# Reading a minibinder interface with ribosomal protein L7/L12

A proline in a loop of the target lay amid the side chains of a 65-residue minibinder, its rigid ring offering them a small nonpolar surface. The target was bacterial 50S ribosomal protein L7/L12.

Target sequence: MSELPEKQAKRLKSLLQEAETNLAAAKELLMSLLGEDDQVITNFNQNGEDISGKVIEGIFDGQMMIGPDGKNYPVPANYASKSKLVEGDTLKLTISDDGSFIYKQIGPVERRQIIGTLITRDGSFFVEANGREYRILLASVTYFKIRVGDQVTIIIPENNADAHWAAVEASL

Starting binder sequence: QELYEYYIIFSPEEFDRVDEIEQFARDNGYEYEYDENDGVLSLRIPEDGRRYLRKLGYVLYRFED

Predicted structure:
Amino acid sequence: MSELPEKQAKRLKSLLQEAETNLAAAKELLMSLLGEDDQVITNFNQNGEDISGKVIEGIFDGQMMIGPDGKNYPVPANYASKSKLVEGDTLKLTISDDGSFIYKQIGPVERRQIIGTLITRDGSFFVEANGREYRILLASVTYFKIRVGDQVTIIIPENNADAHWAAVEASL
Amino acid sequence: QELYEYYIIFSPEEFDRVDEIEQFARDNGYEYEYDENDGVLSLRIPEDGRRYLRKLGYVLYRFED
């Protein structure tokens, strides 16, 4: 029995995973372009100098920080995945005099871990666990090098049965 | 000189500018990593490097514990 069919299958799985990652990245890119009407604060000059020197407390929604003004503040996705920020965490944002965004986690939610399976749906990555699907950041897929079908330990809020997002703890 | 990890988030239109920052990091020996899937560049740079990039118009993100 030749090893070539098994090597070709492994190569094909790798190519499929790469394609799924590219599709997720393209979808995020498209949503960024289409979301210009949704106010995302990316430069302190967008609201004039009103926000320079400001300290804002907000809630991590699984992807961004939602401020008390209802506006979305970007959180670098690779930091969020590496640091395992969880939906509901309280963050403090300090906007420096020169407009740098300085985040501090000031109120982590209670967490629990569950094991699920990485899936893809509609160009986004989810972990299916206990009859539910939790969305995860693309950055978590790439950082932890998980592939569709892998078992994954995820972190979810202990006290939020309606959470939509999970952080990735580790692949199995 | 103390180094901090900073992040820059690039919009799709800014992809060509990533090379400029990577060259800056290489020229100064700073550690950097670009994640093209998320459009995020991480850099370990001192405050002088942060100020330089800010003067070029880049918004920098940092996290404190």
């Amino acid at each position: 029995m030749s090893e070539l069919p098994e090597k070709q299958a492994k190569r094909l799985k790798s190519l499929l995973q790469e394609a799924e990652t590219n599709l997720a990245a393209a979808k995020e890119l498209l949503m960024s372009l289409l979301g210009e009407d949704d106010q995302v604060i990316t430069n302190f000059n967008q609201n004039g100098e009103d926000i320079s020197g400001k300290v804002i407390e907000g809630i991590f929604d699984g992807q961004m920080m939602i401020g008390p003004d209802g506006k979305n503040y970007p959180v670098p996705a690779n930091y969020a995945s590496k640091s395992k920020l969880v939906e509901g965490d309280t963050l403090k944002l300090t906007i420096s005099d020169d407009g740098s965004f300085i985040y501090k986690q000031i109120g982590p939610v209670e967490r629990r871990q569950i094991i699920g399976t990485l899936i893809t749906r509609d160009g986004s990555f989810f972990v299916e666990a206990n009859g539910r699907e939790y969305r995860i950041l693309l950055a978590s897929v790439t950082y932890f090098k998980i592939r569709v079908g892998d078992q994954v330990t995820i972190i979810i809020p202990e006290n939020n049965a309606d959470a939509h997002w999970a952080a990735v703890e580790a692949s199995l | 000189q103390e180094l901090y990890e900073y992040y820059i988030i690039f919009s799709p239109e800014e992809f060509d500018r990533v090379d400029e920052i990577e060259q800056f990091a290489r020229d100064n020996g700073y550690e950097y990593e670009y994640d093209e899937n998320d459009g995020v560049l991480s850099l370990r740079i001192p405050e002088d490097g942060r100020r330089y990039l800010r003067k070029l118009g880049y918004v920098l993100y940092r996290f404190e514990d």

Nothing here was measured: the complexes were predicted, and effects on binding were computed from their interfaces.

That proline, target Pro76, touched binder Tyr7, Ile9, Tyr61 and Phe63. Nearby, the binder's fourth strand formed backbone hydrogen bonds with target Phe101 and Tyr103. Each design made one change to the parent sequence, meaning the best design so far, and only a predicted improvement was carried forward.

## 1. Methionine in place of Phe63

Binder Phe63, on the fourth strand, rested against target Val75, Pro76, Tyr79 and Tyr103. The predicted verdict on methionine was a severely impaired binder. No reliable binding pose emerged, suggesting that a flexible chain could not stand in for the flat ring.

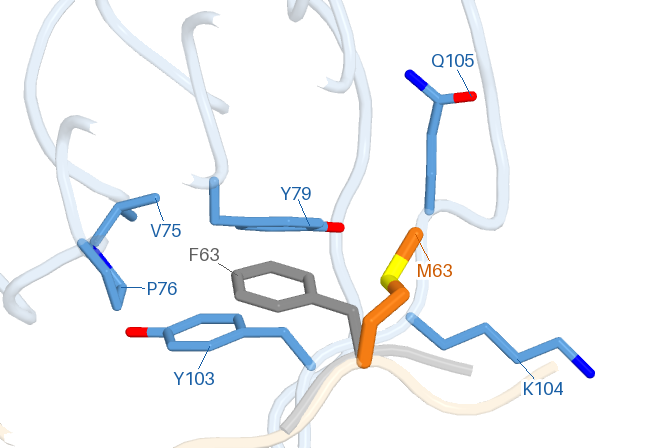
Methionine (orange) in place of binder Phe63 (gray), with target residues including Val75, Pro76, Tyr79 and Tyr103 in blue. Only one of the repeated predictions is pictured each time, with dashes for its possible hydrogen bonds; the description keeps to bonds found in a majority of the models.

## 2. Isoleucine in place of Phe63

Isoleucine next replaced the same binder ring in its nonpolar pocket. Introducing it was predicted to lower binding sharply. Again the binder could not be placed with confidence, perhaps because a short, branched side chain could not span the pocket.

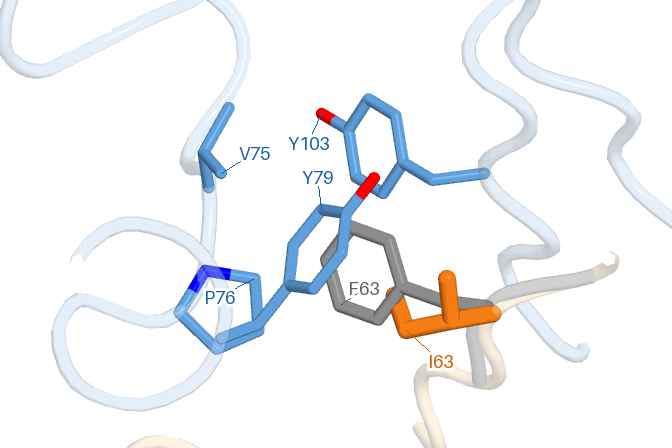
Isoleucine in place of binder Phe63, with target Val75, Pro76, Tyr79 and Tyr103.

## 3. Leucine in place of Phe63

Leucine, which branches farther from the backbone, took the ring's place beside target Tyr79 and Tyr103. Modelled binding seemed far weaker than for the parent sequence. The pose was uncertain here too, so hydrophobicity alone appeared insufficient.

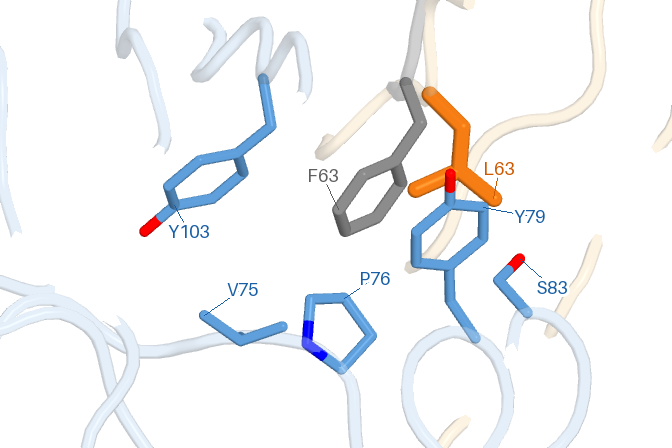
Leucine in place of binder Phe63, laid onto the parent's pose, with target Val75, Pro76, Tyr79 and Tyr103.

## 4. Glutamate in place of Asp35

Binder Asp35, on the second strand, only grazed target Thr142. The glutamate variant was computed to be an equivalent binder. The longer acid still just brushed that threonine, so its reach apparently added little. Elsewhere, binder Phe15 gained contact with target Leu29.

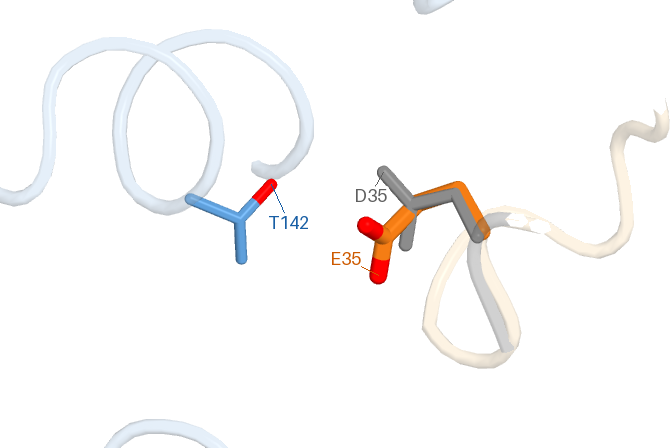
Glutamate in place of binder Asp35, with target Thr142.

## 5. Valine in place of Tyr7

Binder Tyr7, on the first strand, lay across target Pro76, Asn78 and Tyr79. Introducing valine greatly reduced predicted binding. Valine scarcely reached the proline and asparagine, the pose shifted, and binder Phe63 lost touch with target Val75. The large tyrosine had probably helped seat the binder over this patch.

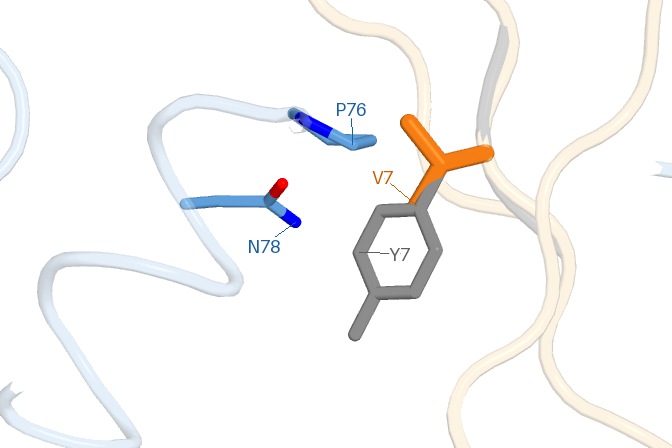
Valine in place of binder Tyr7, with the parent laid onto the new pose beside target Pro76 and Asn78.

## 6. Glutamine in place of Glu14

Binder Glu14, in the first helix, had no consistent contact with the target. With glutamine, computed binding seemed stronger, and this design became the parent sequence.

Binder Gln14 found no steady partner either, although its neighbour Phe15 settled against target Leu29. That contact had also appeared in design 4 without benefit, so the contacts did not explain the gain.

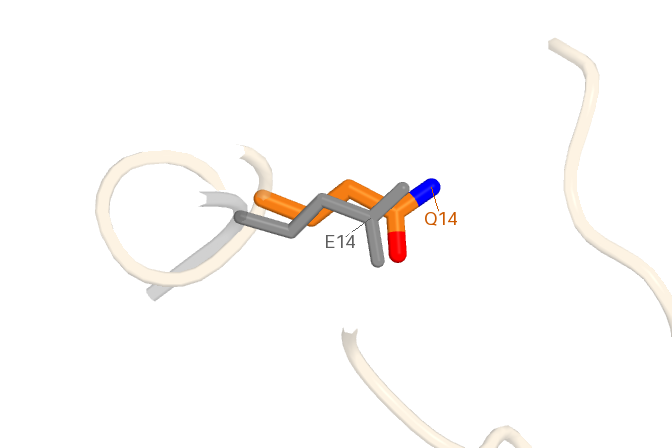
Glutamine in place of binder Glu14, with no target residue close enough to draw.

## 7. Asparagine in place of Asp38

Binder Asp38, in a loop, touched target Ala139 and sat near another negative charge, target Glu28. The predicted verdict on asparagine was an improved binder, and the change joined Gln14 in the parent sequence.

Asparagine kept the alanine contact and, being neutral, probably relieved the repulsion. Binder Glu5 regained a salt bridge to target Lys82, and binder Tyr7 hydrogen-bonded to that lysine. Target Asn78 lost its packing with the tyrosine but gained a hydrogen bond with binder Asp35.

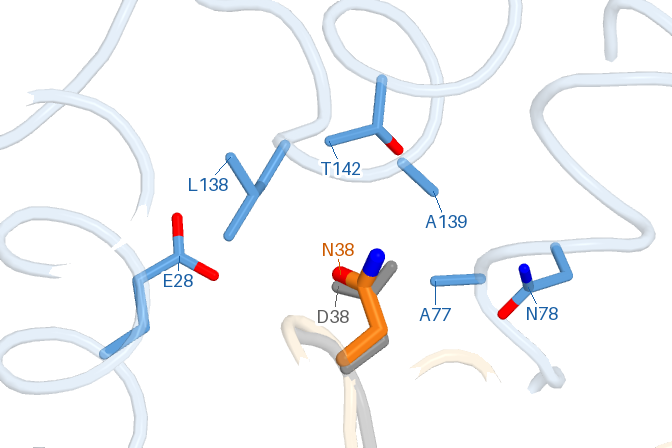
Asparagine in place of binder Asp38, with target Glu28, Asn78, Leu138, Ala139 and Thr142.

## 8. Methionine in place of Phe63

In the updated parent sequence, binder Phe63 still met target Val75, Pro76, Tyr79 and Tyr103. Introducing methionine was predicted to weaken binding greatly. This time a pose emerged, retaining all those contacts except the valine. Reaching the pocket's walls was apparently not the same as filling it with a ring.

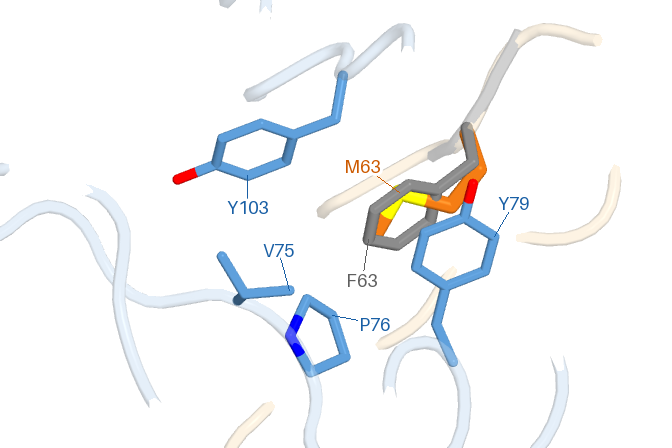
Methionine in place of binder Phe63, with target Val75, Pro76, Tyr79 and Tyr103.

## 9. Alanine in place of Leu60

Binder Leu60, on the fourth strand, shared a backbone hydrogen bond with target Phe101. With alanine, predicted binding seemed level with the parent sequence.

Alanine only skimmed the phenylalanine, and nearby contacts rearranged. Binder Arg54 let go of target Asp98, while binder Arg50 bonded to that aspartate's backbone and binder Arg51 formed a salt bridge with it. Gains may have offset losses.

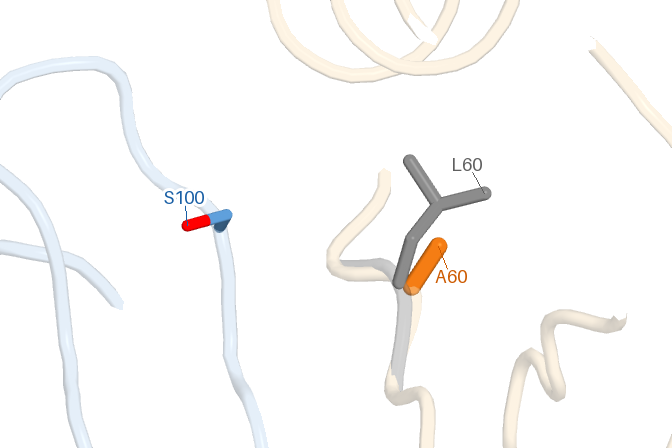
Alanine in place of binder Leu60, with target Ser100.

## 10. Arginine in place of Val59

Binder Val59, in the loop before the fourth strand, leaned on target Phe101. The arginine variant was modelled as an equivalent binder. It kept that contact and added a hydrogen bond to the backbone of target Gly99, a gain perhaps cancelled by the cost of restraining a long, charged chain.

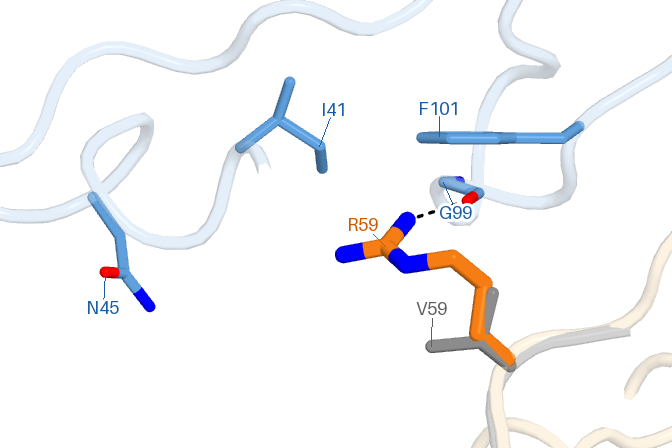
Arginine in place of binder Val59, with target Ile41, Asn45, Gly99 and Phe101.

## 11. Glutamine in place of Glu64

Binder Glu64, on the fourth strand, lay against target Ile102 and Lys104 and paired with the backbone of target Tyr103. Introducing glutamine left predicted binding intact. All these contacts survived, suggesting that they did not need the negative charge. Binder Arg54 also came to touch target Phe44.

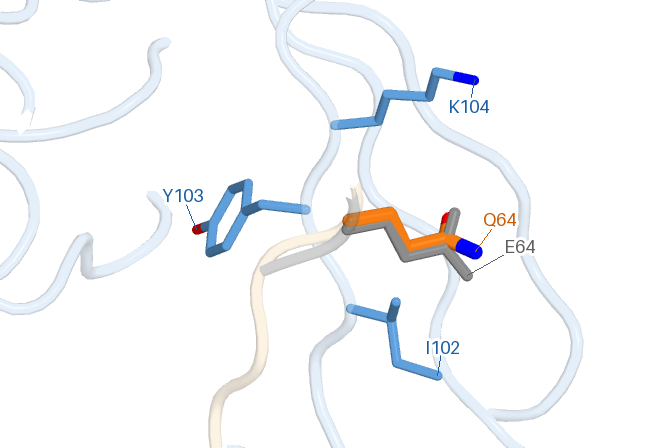
Glutamine in place of binder Glu64, with target Ile102, Tyr103 and Lys104.

## 12. Glutamine in place of Val59

Binder Val59 offered target Phe101 only nonpolar contact. With glutamine, modelled binding seemed stronger than for the parent sequence, and the change was carried forward.

Glutamine preserved the packing and hydrogen-bonded to the backbone of target Gly99 and Phe101, while binder Arg54 gained contact with that glycine. Arginine at binder position 59 had bonded to the glycine alone. An amide can both donate and accept hydrogen bonds, which probably suited this stretch of backbone better.

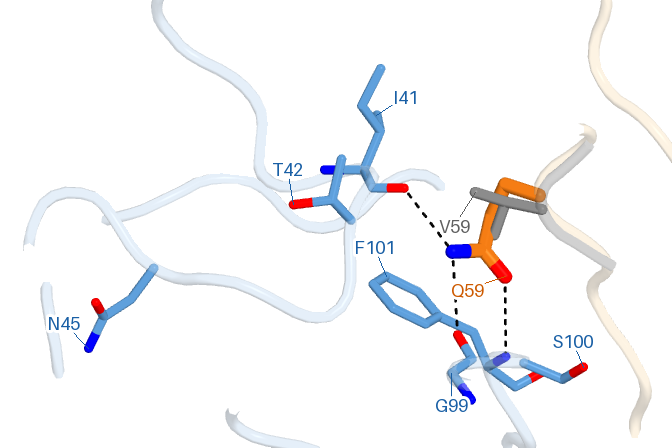
Glutamine in place of binder Val59, with target Asn45, Gly99, Ser100 and Phe101.

## 13. Leucine in place of Phe63

Binder Phe63 remained among target Val75, Pro76, Tyr79 and Tyr103. The computed verdict on leucine was a greatly impaired binder. Of those partners it kept only Tyr79, probably because it was too small for the pocket. Binder Tyr7 also lost its hydrogen bond to target Lys82, and binder Glu64 its contact with target Lys104.

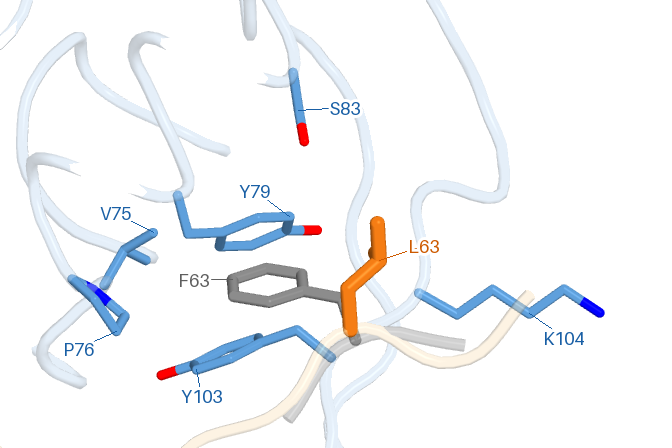
Leucine in place of binder Phe63, with target Val75, Pro76, Tyr79, Tyr103 and Lys104.

## 14. Aspartate in place of Glu5

Binder Glu5, on the first strand, formed a salt bridge with target Lys82. Introducing aspartate left computed binding about the same.

The shorter acid made no lasting contact, and hydrogen bonds from binder Tyr7 to target Lys82 and from binder Arg54 to target Asn43 disappeared. Binder Glu13 no longer sat close to target Glu36, which may have compensated.

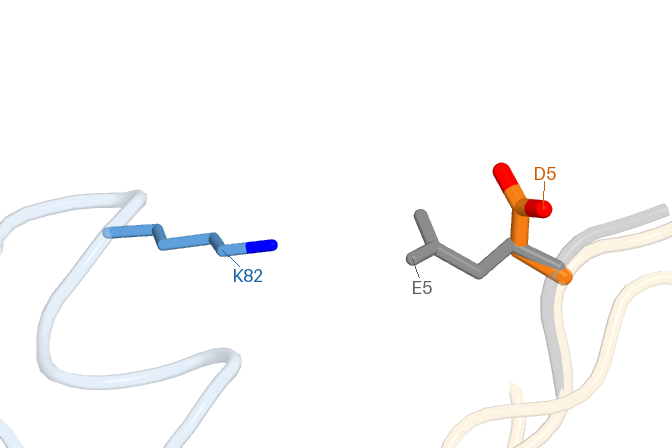
Aspartate in place of binder Glu5, with target Lys82.

## 15. Aspartate in place of Glu13

Binder Glu13, in the first helix, lay near the like charge of target Glu36. With aspartate, predicted binding seemed on a par with the parent sequence. The acids separated, but binder Tyr7 lost its hydrogen bond to target Lys82. Possibly the repulsion was mild, or the effects cancelled.

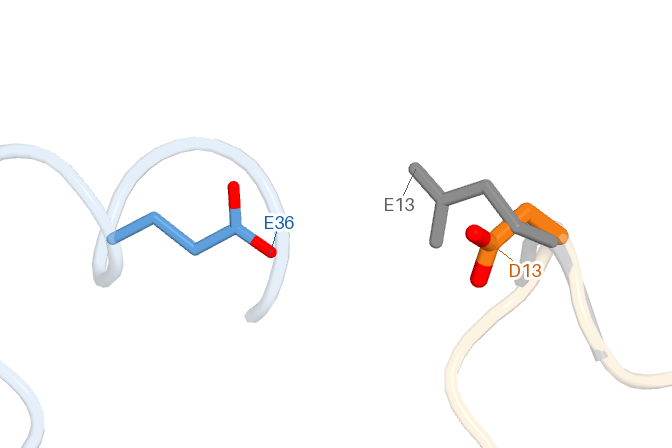
Aspartate in place of binder Glu13, with target Glu36.

## 16. Threonine in place of Ser42

Binder Ser42, on the third strand, had no regular partner on the target. The threonine variant was predicted to be an equivalent binder. Its extra methyl group found no partner either. The same hydrogen bonds and like-charge pairing vanished as in design 14, again with little apparent net effect.

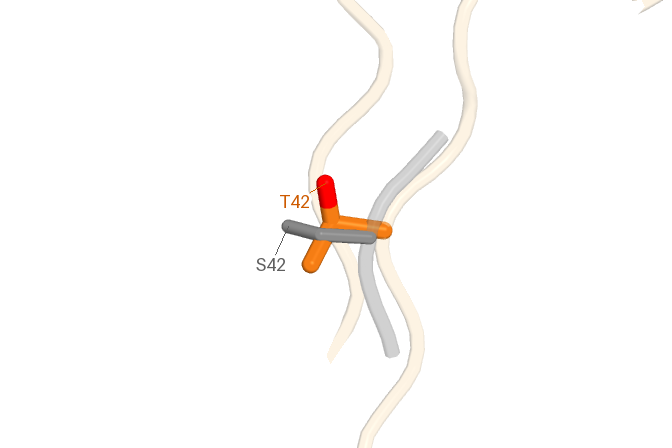
Threonine in place of binder Ser42, with no target residue close enough to draw.

## 17. Methionine in place of Ile9

Binder Ile9, on the first strand, touched target Pro76. Introducing methionine left modelled binding essentially unchanged. It spread over target Pro74, Val75 and Pro76, but binder Asn38 lost a hydrogen bond to the backbone of target Ala139, possibly offsetting the broader packing.

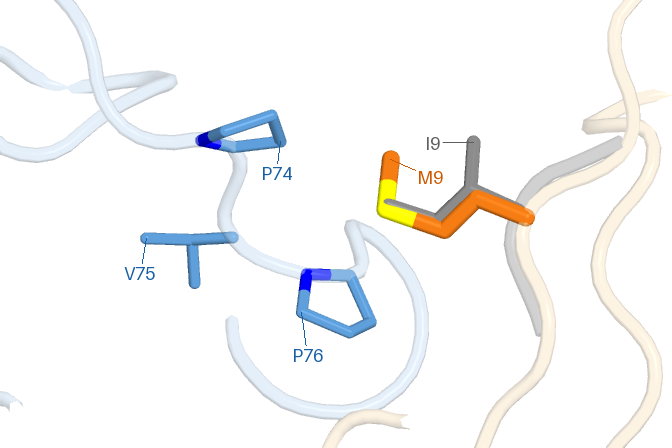
Methionine in place of binder Ile9, with target Pro74, Val75 and Pro76.

## 18. Isoleucine in place of Val40

Binder Val40, on the third strand, rested on target Asn78. With isoleucine, computed binding seemed level with the parent sequence.

The larger side chain also reached target Pro76 and Ala77, and binder Glu13 parted from target Glu36. Binder Asn38 again lost its bond to the target backbone, so this may have been another even trade.

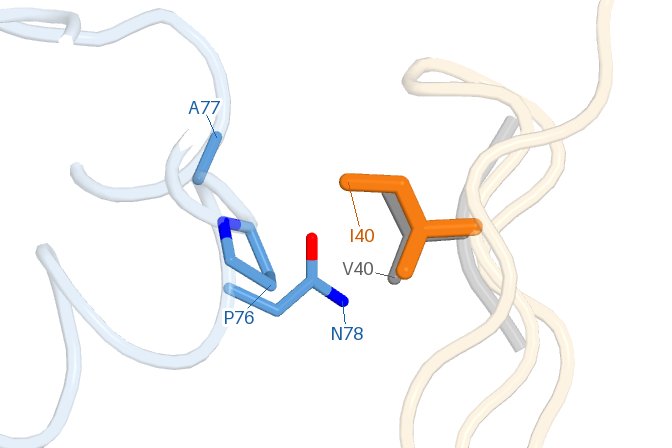
Isoleucine in place of binder Val40, with target Pro76, Ala77 and Asn78.

## 19. Serine in place of Glu5

Serine removed the charge with which binder Glu5 had paired with target Lys82. The predicted verdict was an equivalent binder.

Serine made no stable contact, binder Tyr7 lost its bond to the lysine, and binder Glu13 was no longer near target Glu36. Together with the aspartate result, this suggested that the salt bridge contributed little overall.

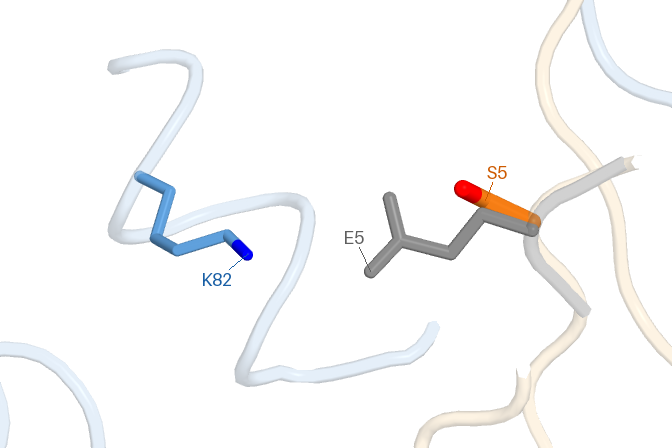
Serine in place of binder Glu5, with target Lys82.

## What this target wanted from a binder

Design 12 was the best overall, combining glutamine in place of Glu14, asparagine in place of Asp38 and glutamine in place of Val59. Its predicted binding was far better than that of the starting binder, and its interface was modelled with confidence.

Final binder sequence: QELYEYYIIFSPEQFDRVDEIEQFARDNGYEYEYDENNGVLSLRIPEDGRRYLRKLGYQLYRFED

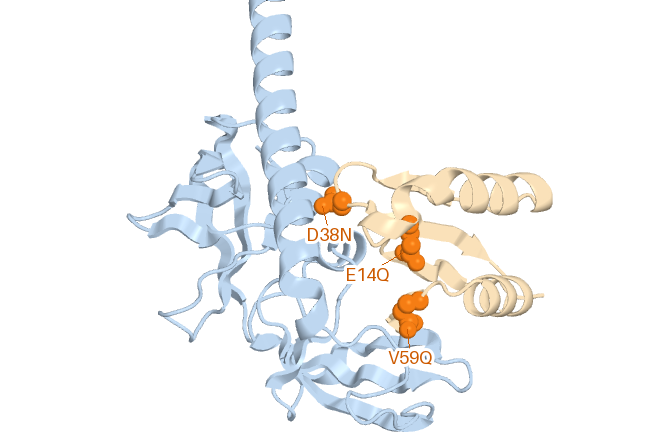
The final complex, with the target pale blue, the binder pale orange and the side chains that differ from the start as orange spheres.

The predictions favored an aromatic core around target Pro76 and Tyr79, with phenylalanine at binder position 63 and tyrosine at position 7. Binder Tyr61, whose importance went untested, adjoined this core, as did the fourth strand's backbone pairing with target Phe101 and Tyr103.

Around the core, they favored neutral amides at particular binder positions: glutamine at 59 to bond with the target backbone, asparagine at 38 near target Glu28, and glutamine at 14 for reasons that remained unclear. Binder positions 5, 9, 13, 35, 40, 42, 60 and 64 tolerated the changes tried without predicted gain, even where packing grew broader.

The predictions argued against an acid at binder position 38 and, above all, against trading the rings of binder Tyr7 or Phe63 for smaller, nonaromatic side chains.